# Fitting a Minibinder to the Helices of 1,3-Propanediol Dehydrogenase

The surface our binder covers on 1,3-propanediol dehydrogenase is mostly helical, with leucines, isoleucines and aromatic rings set among polar side chains. The enzyme comes from a bioreactor metagenome, and the sequence shown may be a single domain.

Target: MPVSYQQKTAESREKVHNYQCLAGIAFDNVGLGMAHGISHAIGGMFDLGHGLANAIALPYVLEYNAQDHLVKEKLDRLARSINQPDFCVAIKNLNRALNIPTSFKDAGISKQLFEDNFKLLVENSLKGSTRVNPVKASEQDMANLLNSIFHGKEF

Starting binder, 63 residues in three helices: SDEELYEEIFRKLEERAKSKGISSLELVEFFFFLAEIYVEDVSNPSQLLDVALKIVDVLVPAQ

Predicted structure:
């Protein structure tokens, strides 16, 4: 590969990485950490793609975090910045347009496997990136949330 | 090429931001926030472009 071509490709990838970092800083406080934590636990246990698990979990995690007034205010500002009336509804509509299942059950996780692994799933979902979530979650909070995501029930 | 795909992504984001009267920087940041969730490999510009068009059209629709 010519040096100039490789250098141009490296500069474009660096630009992408720089915007990823800026986006991480800008959106740090709305709760992607918990979506990633749940996604990691699900993907490790059920061999479900991390992107798909994240996308399924995201609207439920945002609704959970929106119980905090400061998070709700940030979500409302995000929605306004792109002329959307509600950020959580916008994410649900995006998932529908991308043909993303609304629940882990509809994504193909069996009820039996979910129930057999439920306690470990709760424990693993509370680790890692979930620890930086703006709203603290007890074991019971996470259990309720995981049940909602599995069955497709909104808060 | 990869560079052409990345340039097309940024061009489309800027054009949509202009047409809707929103900040190009904010739309680009918003797009990359969602790309971390919806795209398996953001360093793959074909995957990024494919998802980008849907994300932008759903969330910041043309008139």
């Amino acid at each position: 590969m010519p040096v100039s071509y490789q250098q141009k490709t490296a500069e474009s990838r660096e630009k992408v990485h720089n915007y990823q970092c800026l986006a991480g800083i800008a959106f740090d406080n709305v709760g992607l950490g918990m979506a990633h934590g749940i996604s990691h636990a699900i993907g490790g246990m059920f061999d479900l793609g991390h992107g798909l698990a994240n996308a399924i979990a995201l609207p439920y995690v945002l609704e959970y975090n929106a119980q905090d007034h400061l998070v709700k205010e940030k979500l409302d500002r995000l929605a306004r910045s792109i002329n959307q009336p509600d950020f959580c509804v916008a994410i649900k509509n995006l998932n529908r347009a991308l043909n993303i299942p609304t629940s882990f059950k509809d994504a193909g996780i069996s009820k039996q496997l979910f129930e057999d692994n439920f306690k470990l799933l709760v424990e693993n979902s509370l680790k890692g990136s979930t620890r930086v979530n703006p709203v603290k979650a007890s074991e019971q909070d996470m259990a309720n949330l995981l049940n909602s995501i599995f069955h497709g029930k909104e808060f | 090429s990869d560079e052409e795909l990345y340039e097309e992504i940024f061009r489309k984001l800027e054009e949509r931001a202009k047409s809707k009267g929103i900040s190009s920087l904010e739309l680009v940041e918003f797009f990359f926030f969602l790309a971390e969730i919806y795209v398996e490999d953001v360093s793959n510009p074909s995957q990024l472009l494919d998802v980008a068009l849907k994300i932008v059209d759903v969330l910041v629709p043309a008139q």

All structures here are computed, so every binding effect is a prediction rather than a measurement. Each candidate carries mutations in the binder and is compared with the template, the best design so far.

## The second helix and its neighbors

We begin with I22L and L34Q. Binder I22 rests against target I82, while binder L34 grazes target I91 and L94. The pair seems to leave predicted affinity intact, and the template stays. Both new side chains make only glancing contact. The binder shifts, loosening its first helix from the target but forming salt bridges from its E26 to target K74 and R77, perhaps an even trade.

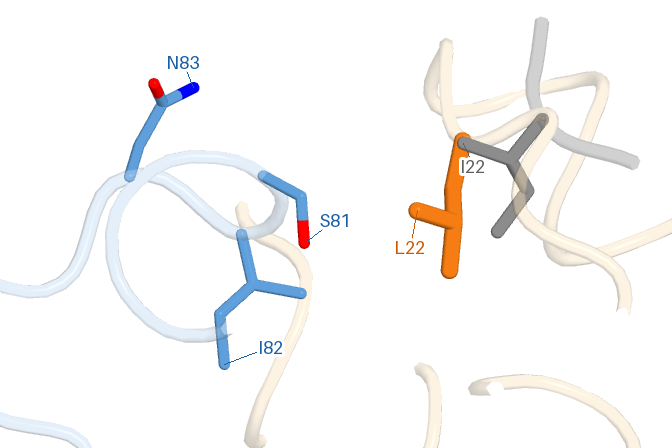
I22L beside target S81, I82 and N83, with the old side chain gray, the new one orange and target residues blue. Here and below, any dashes link polar atoms that lie close in one sampled model; the description keeps to bonds found in a majority of the models.

Next come F30P and K54E. Binder F30 contacts target F27, I82 and F87, and binder K54 lies against target L98. Per the model, the mutations probably leave recognition intact, so neither is adopted. Proline keeps only target F27, glutamate still reaches L98, and the first helix again loses contacts as the binder moves. Proline usually strains a helix, and the contacts do not explain this tolerance.

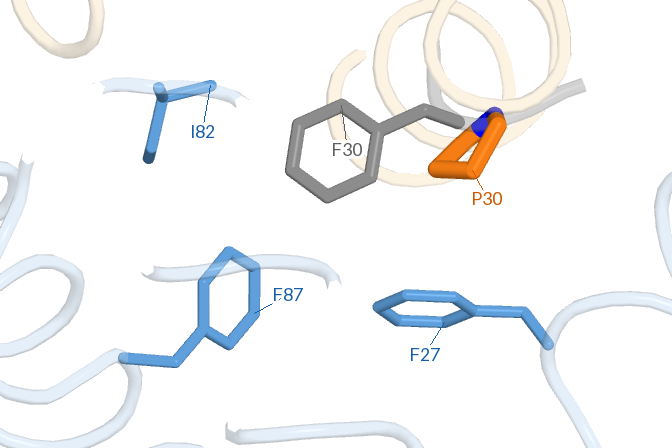
F30P near target F27, I82 and F87.

Now consider E3Q, F10M, L34Y and I37V. Binder E3 touches target K8, and binder F10 meets target K15 and Y19. Binder L34 skims target I91 and L94, while binder I37 sits against target L32, N54 and L58. Computed against the template, the outcome is negative for binding. No reliable placement emerges, and we cannot single out a culprit.

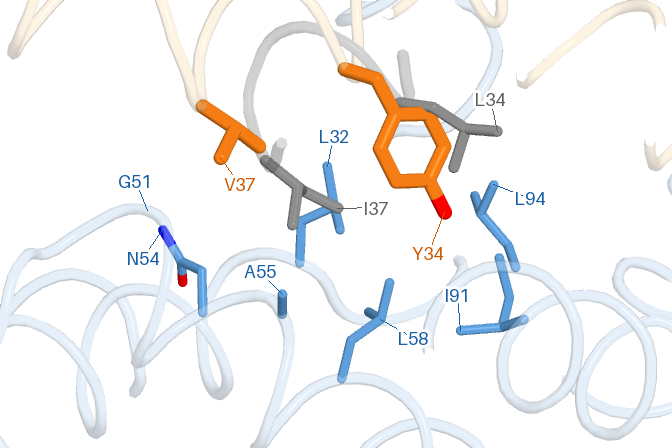
I37V and L34Y, overlaid on the template's pose, near target L32, N54, L58 and I91.

## The first helix and the central patch

Y6L replaces a ring lying across target S12, R13 and V16, and E40T shortens a loop residue that brushes target G51 and L52. This candidate is a weaker predicted binder than the template. Its position is uncertain, though both shorter side chains may simply have too little reach.

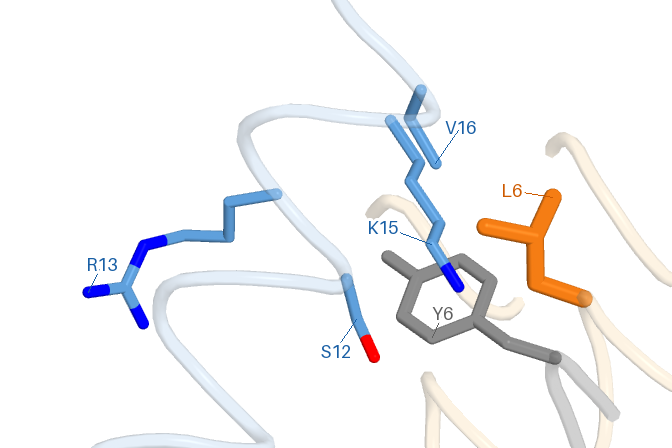
Y6L near target S12, R13 and V16.

Y6D alters the same ring, this time with L59K. Binder L59 contacts target A90 and L94 and forms a backbone hydrogen bond with target Q84. Predicted affinity decreases. The model cannot place this candidate confidently, but putting charges where two largely nonpolar side chains made contact is plausibly costly.

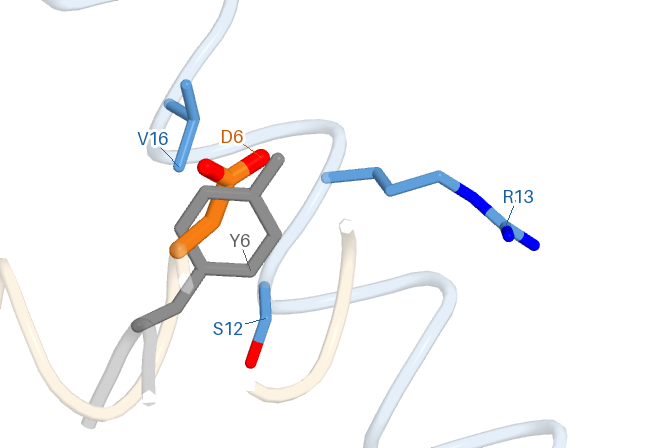
Y6D near target S12, R13 and V16.

L34R changes only the leucine that skirts target I91 and L94. It seems to diminish predicted affinity, and no dependable pose results. Neutral glutamine was tolerated here alongside I22L, so arginine's charge or length probably suits these hydrophobic surroundings poorly.

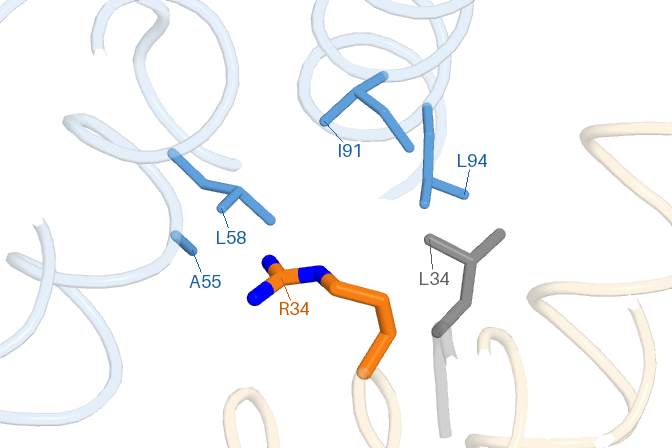
L34R among target A55, L58, I91 and L94.

The next candidate combines V28I, F30W, F33S and L59I. Binder V28 touches target Y19, binder F30 and F33 share target F27 and F87, and binder L59 meets target A90 and L94. Per the model, the set probably impairs recognition. Tryptophan adds hydrogen bonds to target S81 and the L78 backbone, and serine bonds to the target A23 backbone. However, serine gives up target V30, L32 and F87, and the new I59 trades target A90 and L94 for I82. The lost hydrophobic packing may outweigh the polar gains.

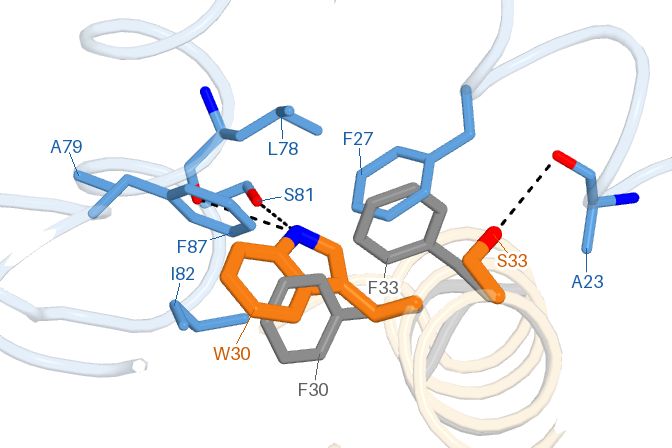
F30W and F33S near target A23, F27, L78, S81 and F87.

## The flank of the second helix

V28Y enlarges a neighbor of target Y19, and E36T shortens a residue just touching target Q20 and H36. Computed against the template, the outcome is flat for binding, so the template is unchanged. Tyrosine keeps the same partner and threonine has no lasting one, suggesting that little is exchanged.

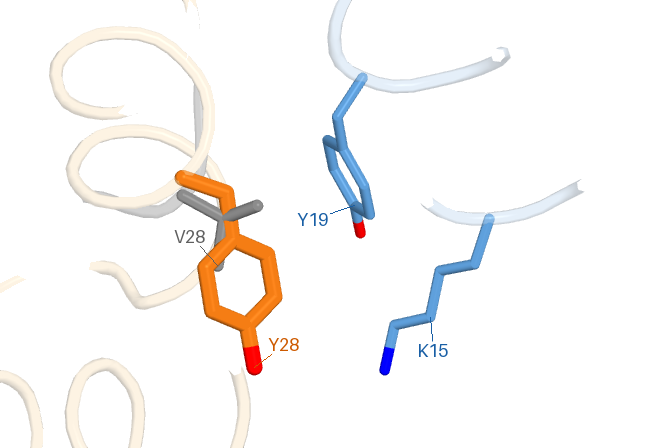
V28Y near target K15 and Y19.

With F32M and L59F, we change a ring resting on target V16, Y19 and Q20, and the leucine against target A90 and L94. The candidate is predicted to bind about as well as the template and is not adopted. Methionine holds no steady contact, and the binder shifts, losing first-helix contacts. The new F59 adds target I82 but drops the Q84 hydrogen bond, so gains and losses may cancel.

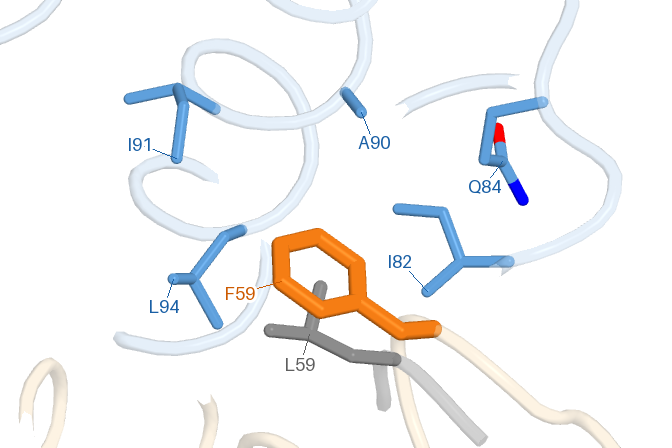
L59F near target I82, Q84, A90 and L94.

F10V and F32H replace two rings that share target Y19, with binder F10 also touching target K15, and binder F32 touching target V16 and Q20. Predicted affinity decreases. Without a trustworthy pose, we cannot tell whether the smaller valine or the polar histidine matters more.

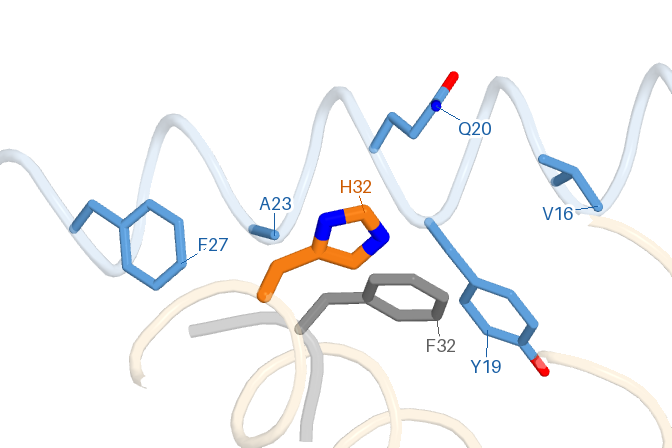
F32H near target V16, Y19 and Q20.

Now take D2Y, E3D, Y38D and S43W. Binder D2 forms a salt bridge with target R13, which binder S43 grazes, and binder E3 touches target K8. Binder Y38 nestles among target A55, L58, L94, L98 and I100 and hydrogen-bonds to target N95. The set seems to diminish predicted affinity sharply, leaving no credible pose. Aspartate in that hydrophobic pocket is the leading suspect, although it is not tested alone.

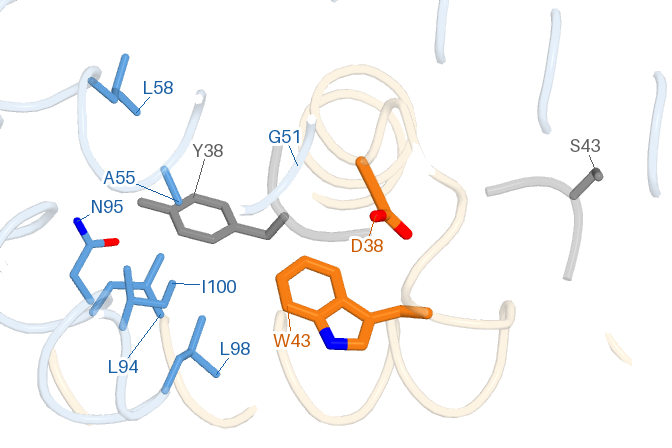
Y38D and S43W, overlaid on the template's pose, with target A55, L58, L94, N95 and L98.

F32V alone removes the ring from target V16, Y19 and Q20. Per the model, it probably enhances recognition, and it becomes the template. Valine itself makes no steady contact. The binder shifts and loses first-helix contacts, while its L27, F30 and F31 gain target S81, L78 and I82, respectively. The smaller side chain may let the second helix settle more comfortably against that stretch.

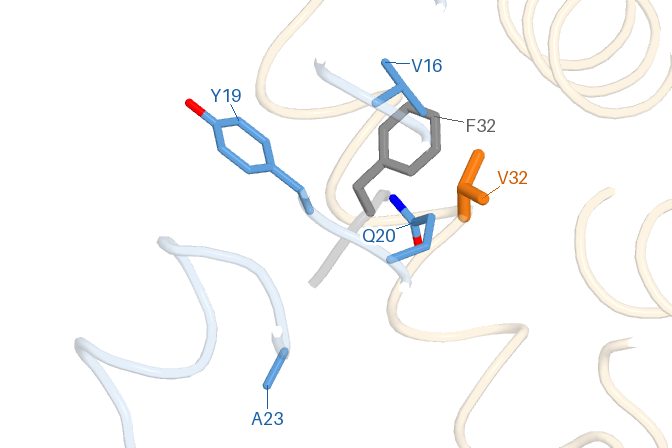
F32V near target V16, Y19 and Q20.

## The central patch and the edge around target I82

On this template we try I37M and P61I. Binder I37 now contacts target F27, L32 and N54, and binder P61 lightly touches target residues 82 to 84. Computed against the template, the outcome is positive for binding, and both mutations carry forward. Methionine adds target H36 and a backbone hydrogen bond with target N54. Isoleucine lies against target N83 and Q84 and makes backbone hydrogen bonds with target I82 and N83. Methionine's flexible reach may help, as may the backbone NH that proline lacked.

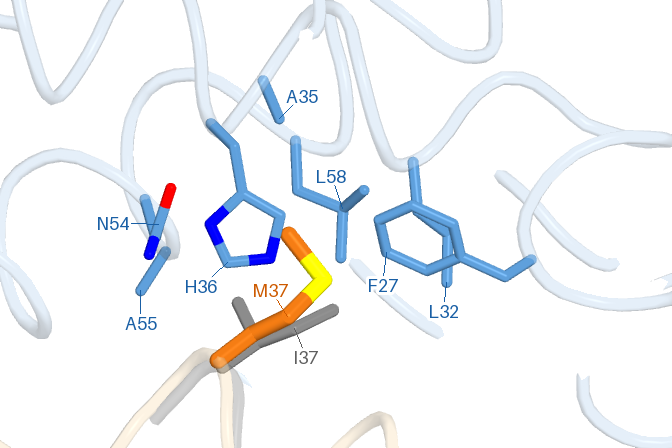
I37M near target L32, H36, N54 and L58.

L34M changes a residue skimming target L58 and I91, and Y38I changes the tyrosine in the pocket by target L94, N95 and L98. This candidate is a much weaker predicted binder than the template, with no convincing placement. Isoleucine lacks tyrosine's reach and hydroxyl, so hydrophobicity alone may not satisfy the pocket, though L34M could share the blame.

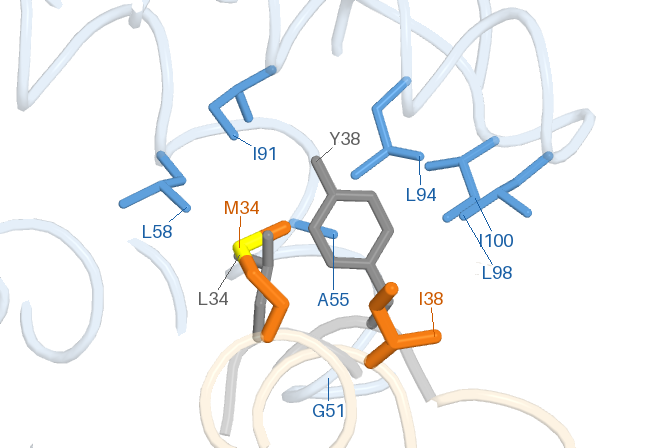
Y38I and L34M near target A55, L58, I91, L94 and L98.

Next are F30T and L59I. Binder F30 now rests on target L78 and F87, and binder L59 on target A90, I91 and L94. Predicted affinity decreases. Threonine reaches only target F27, while isoleucine picks up target I82 but leaves I91 and L94. Thinner hydrophobic coverage at either site could be responsible.

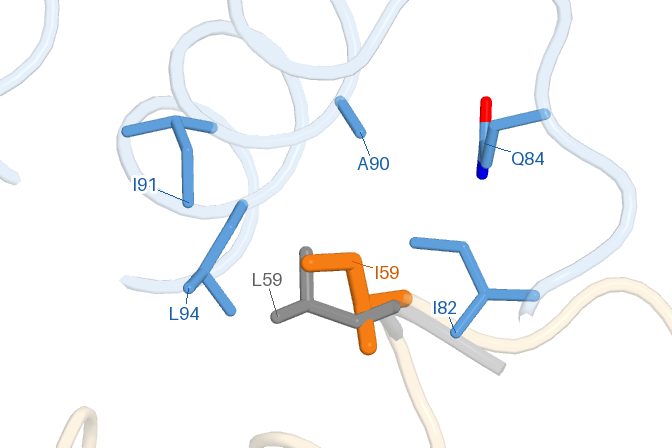
L59I near target I82, A90, I91 and L94.

F31H alters a ring against target I82, and V58W a valine against target L94 and A97. Together they seem to diminish predicted affinity greatly. The pose is unresolved, but tryptophan may crowd the third helix off the target, and histidine is a polar partner for isoleucine.

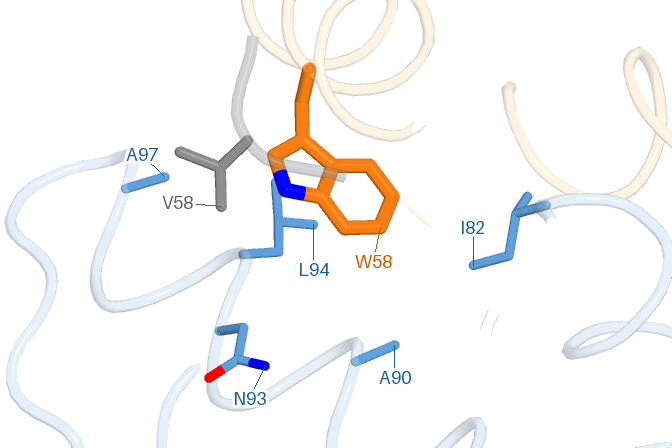
V58W near target A90, L94 and A97.

Consider Y6R, I22V, L27V and P45Y. Binder Y6 and P45 have no steady target contact in this template, while binder I22 grazes target S81 and I82, and binder L27 leans on both. Per the model, the set probably enhances recognition, and all four are kept. Both valines meet target I82, the new V27 also reaches target L78, and binder E26 gains a salt bridge to target R77. Arginine and tyrosine make no lasting contact. Smaller side chains may permit a closer fit, but no mutation is isolated.

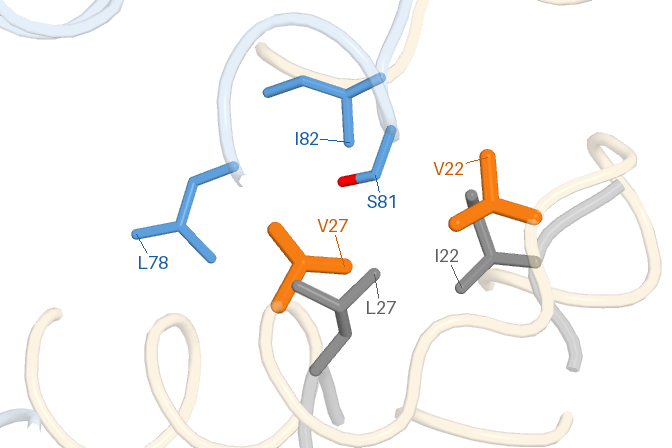
L27V and I22V near target L78, S81 and I82.

M37S shortens the methionine that spans target L32, H36, N54 and L58. Computed against the template, the outcome is negative for binding, so methionine stays. Serine only brushes target H36, G51 and N54. Despite some polar gains elsewhere, leaving this space underfilled is the likely cost.

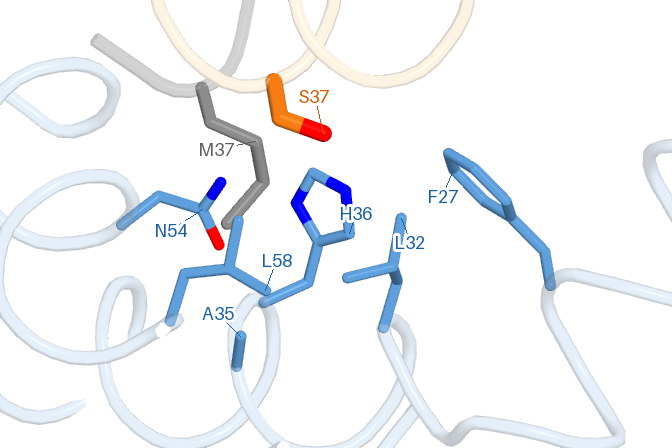
M37S near target L32, H36, N54 and L58.

## The whole interface

The best design carries Y6R, I22V, L27V, F32V, I37M, P45Y and P61I. It is predicted to bind far better than the starting binder, with a confidently modeled interface.

Final binder: SDEELREEIFRKLEERAKSKGVSSLEVVEFFVFLAEMYVEDVSNYSQLLDVALKIVDVLVIAQ

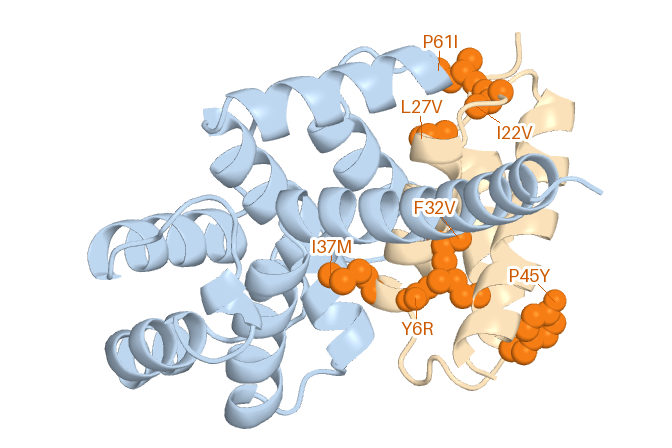
The final complex, with the target pale blue, the binder pale orange and side chains that differ from the start as orange spheres.

The predictions favor a hydrophobic center built on the binder's second helix. Binder position 37 suits a long nonpolar side chain reaching target L32, H36 and L58. Binder Y38 fills the pocket by target L94 and L98 while bonding to N95, and both candidates that replace it, each with other mutations, fare very poorly. Binder F30 and F33 cover target F87 and F27, respectively, and binder V58 and L59 cover target L94.

At the edge, the favored design sets binder V22, V27 and F31 against target I82, binder I61 beside target N83 and Q84, and the acidic binder E26 opposite target R77. Valine is preferred to phenylalanine at binder position 32, and first-helix contacts appear dispensable in the resulting pose. The predictions argue against arginine at binder position 34 and serine at 37 and, less directly, against great bulk at 58 or trading central hydrophobic packing for small polar groups.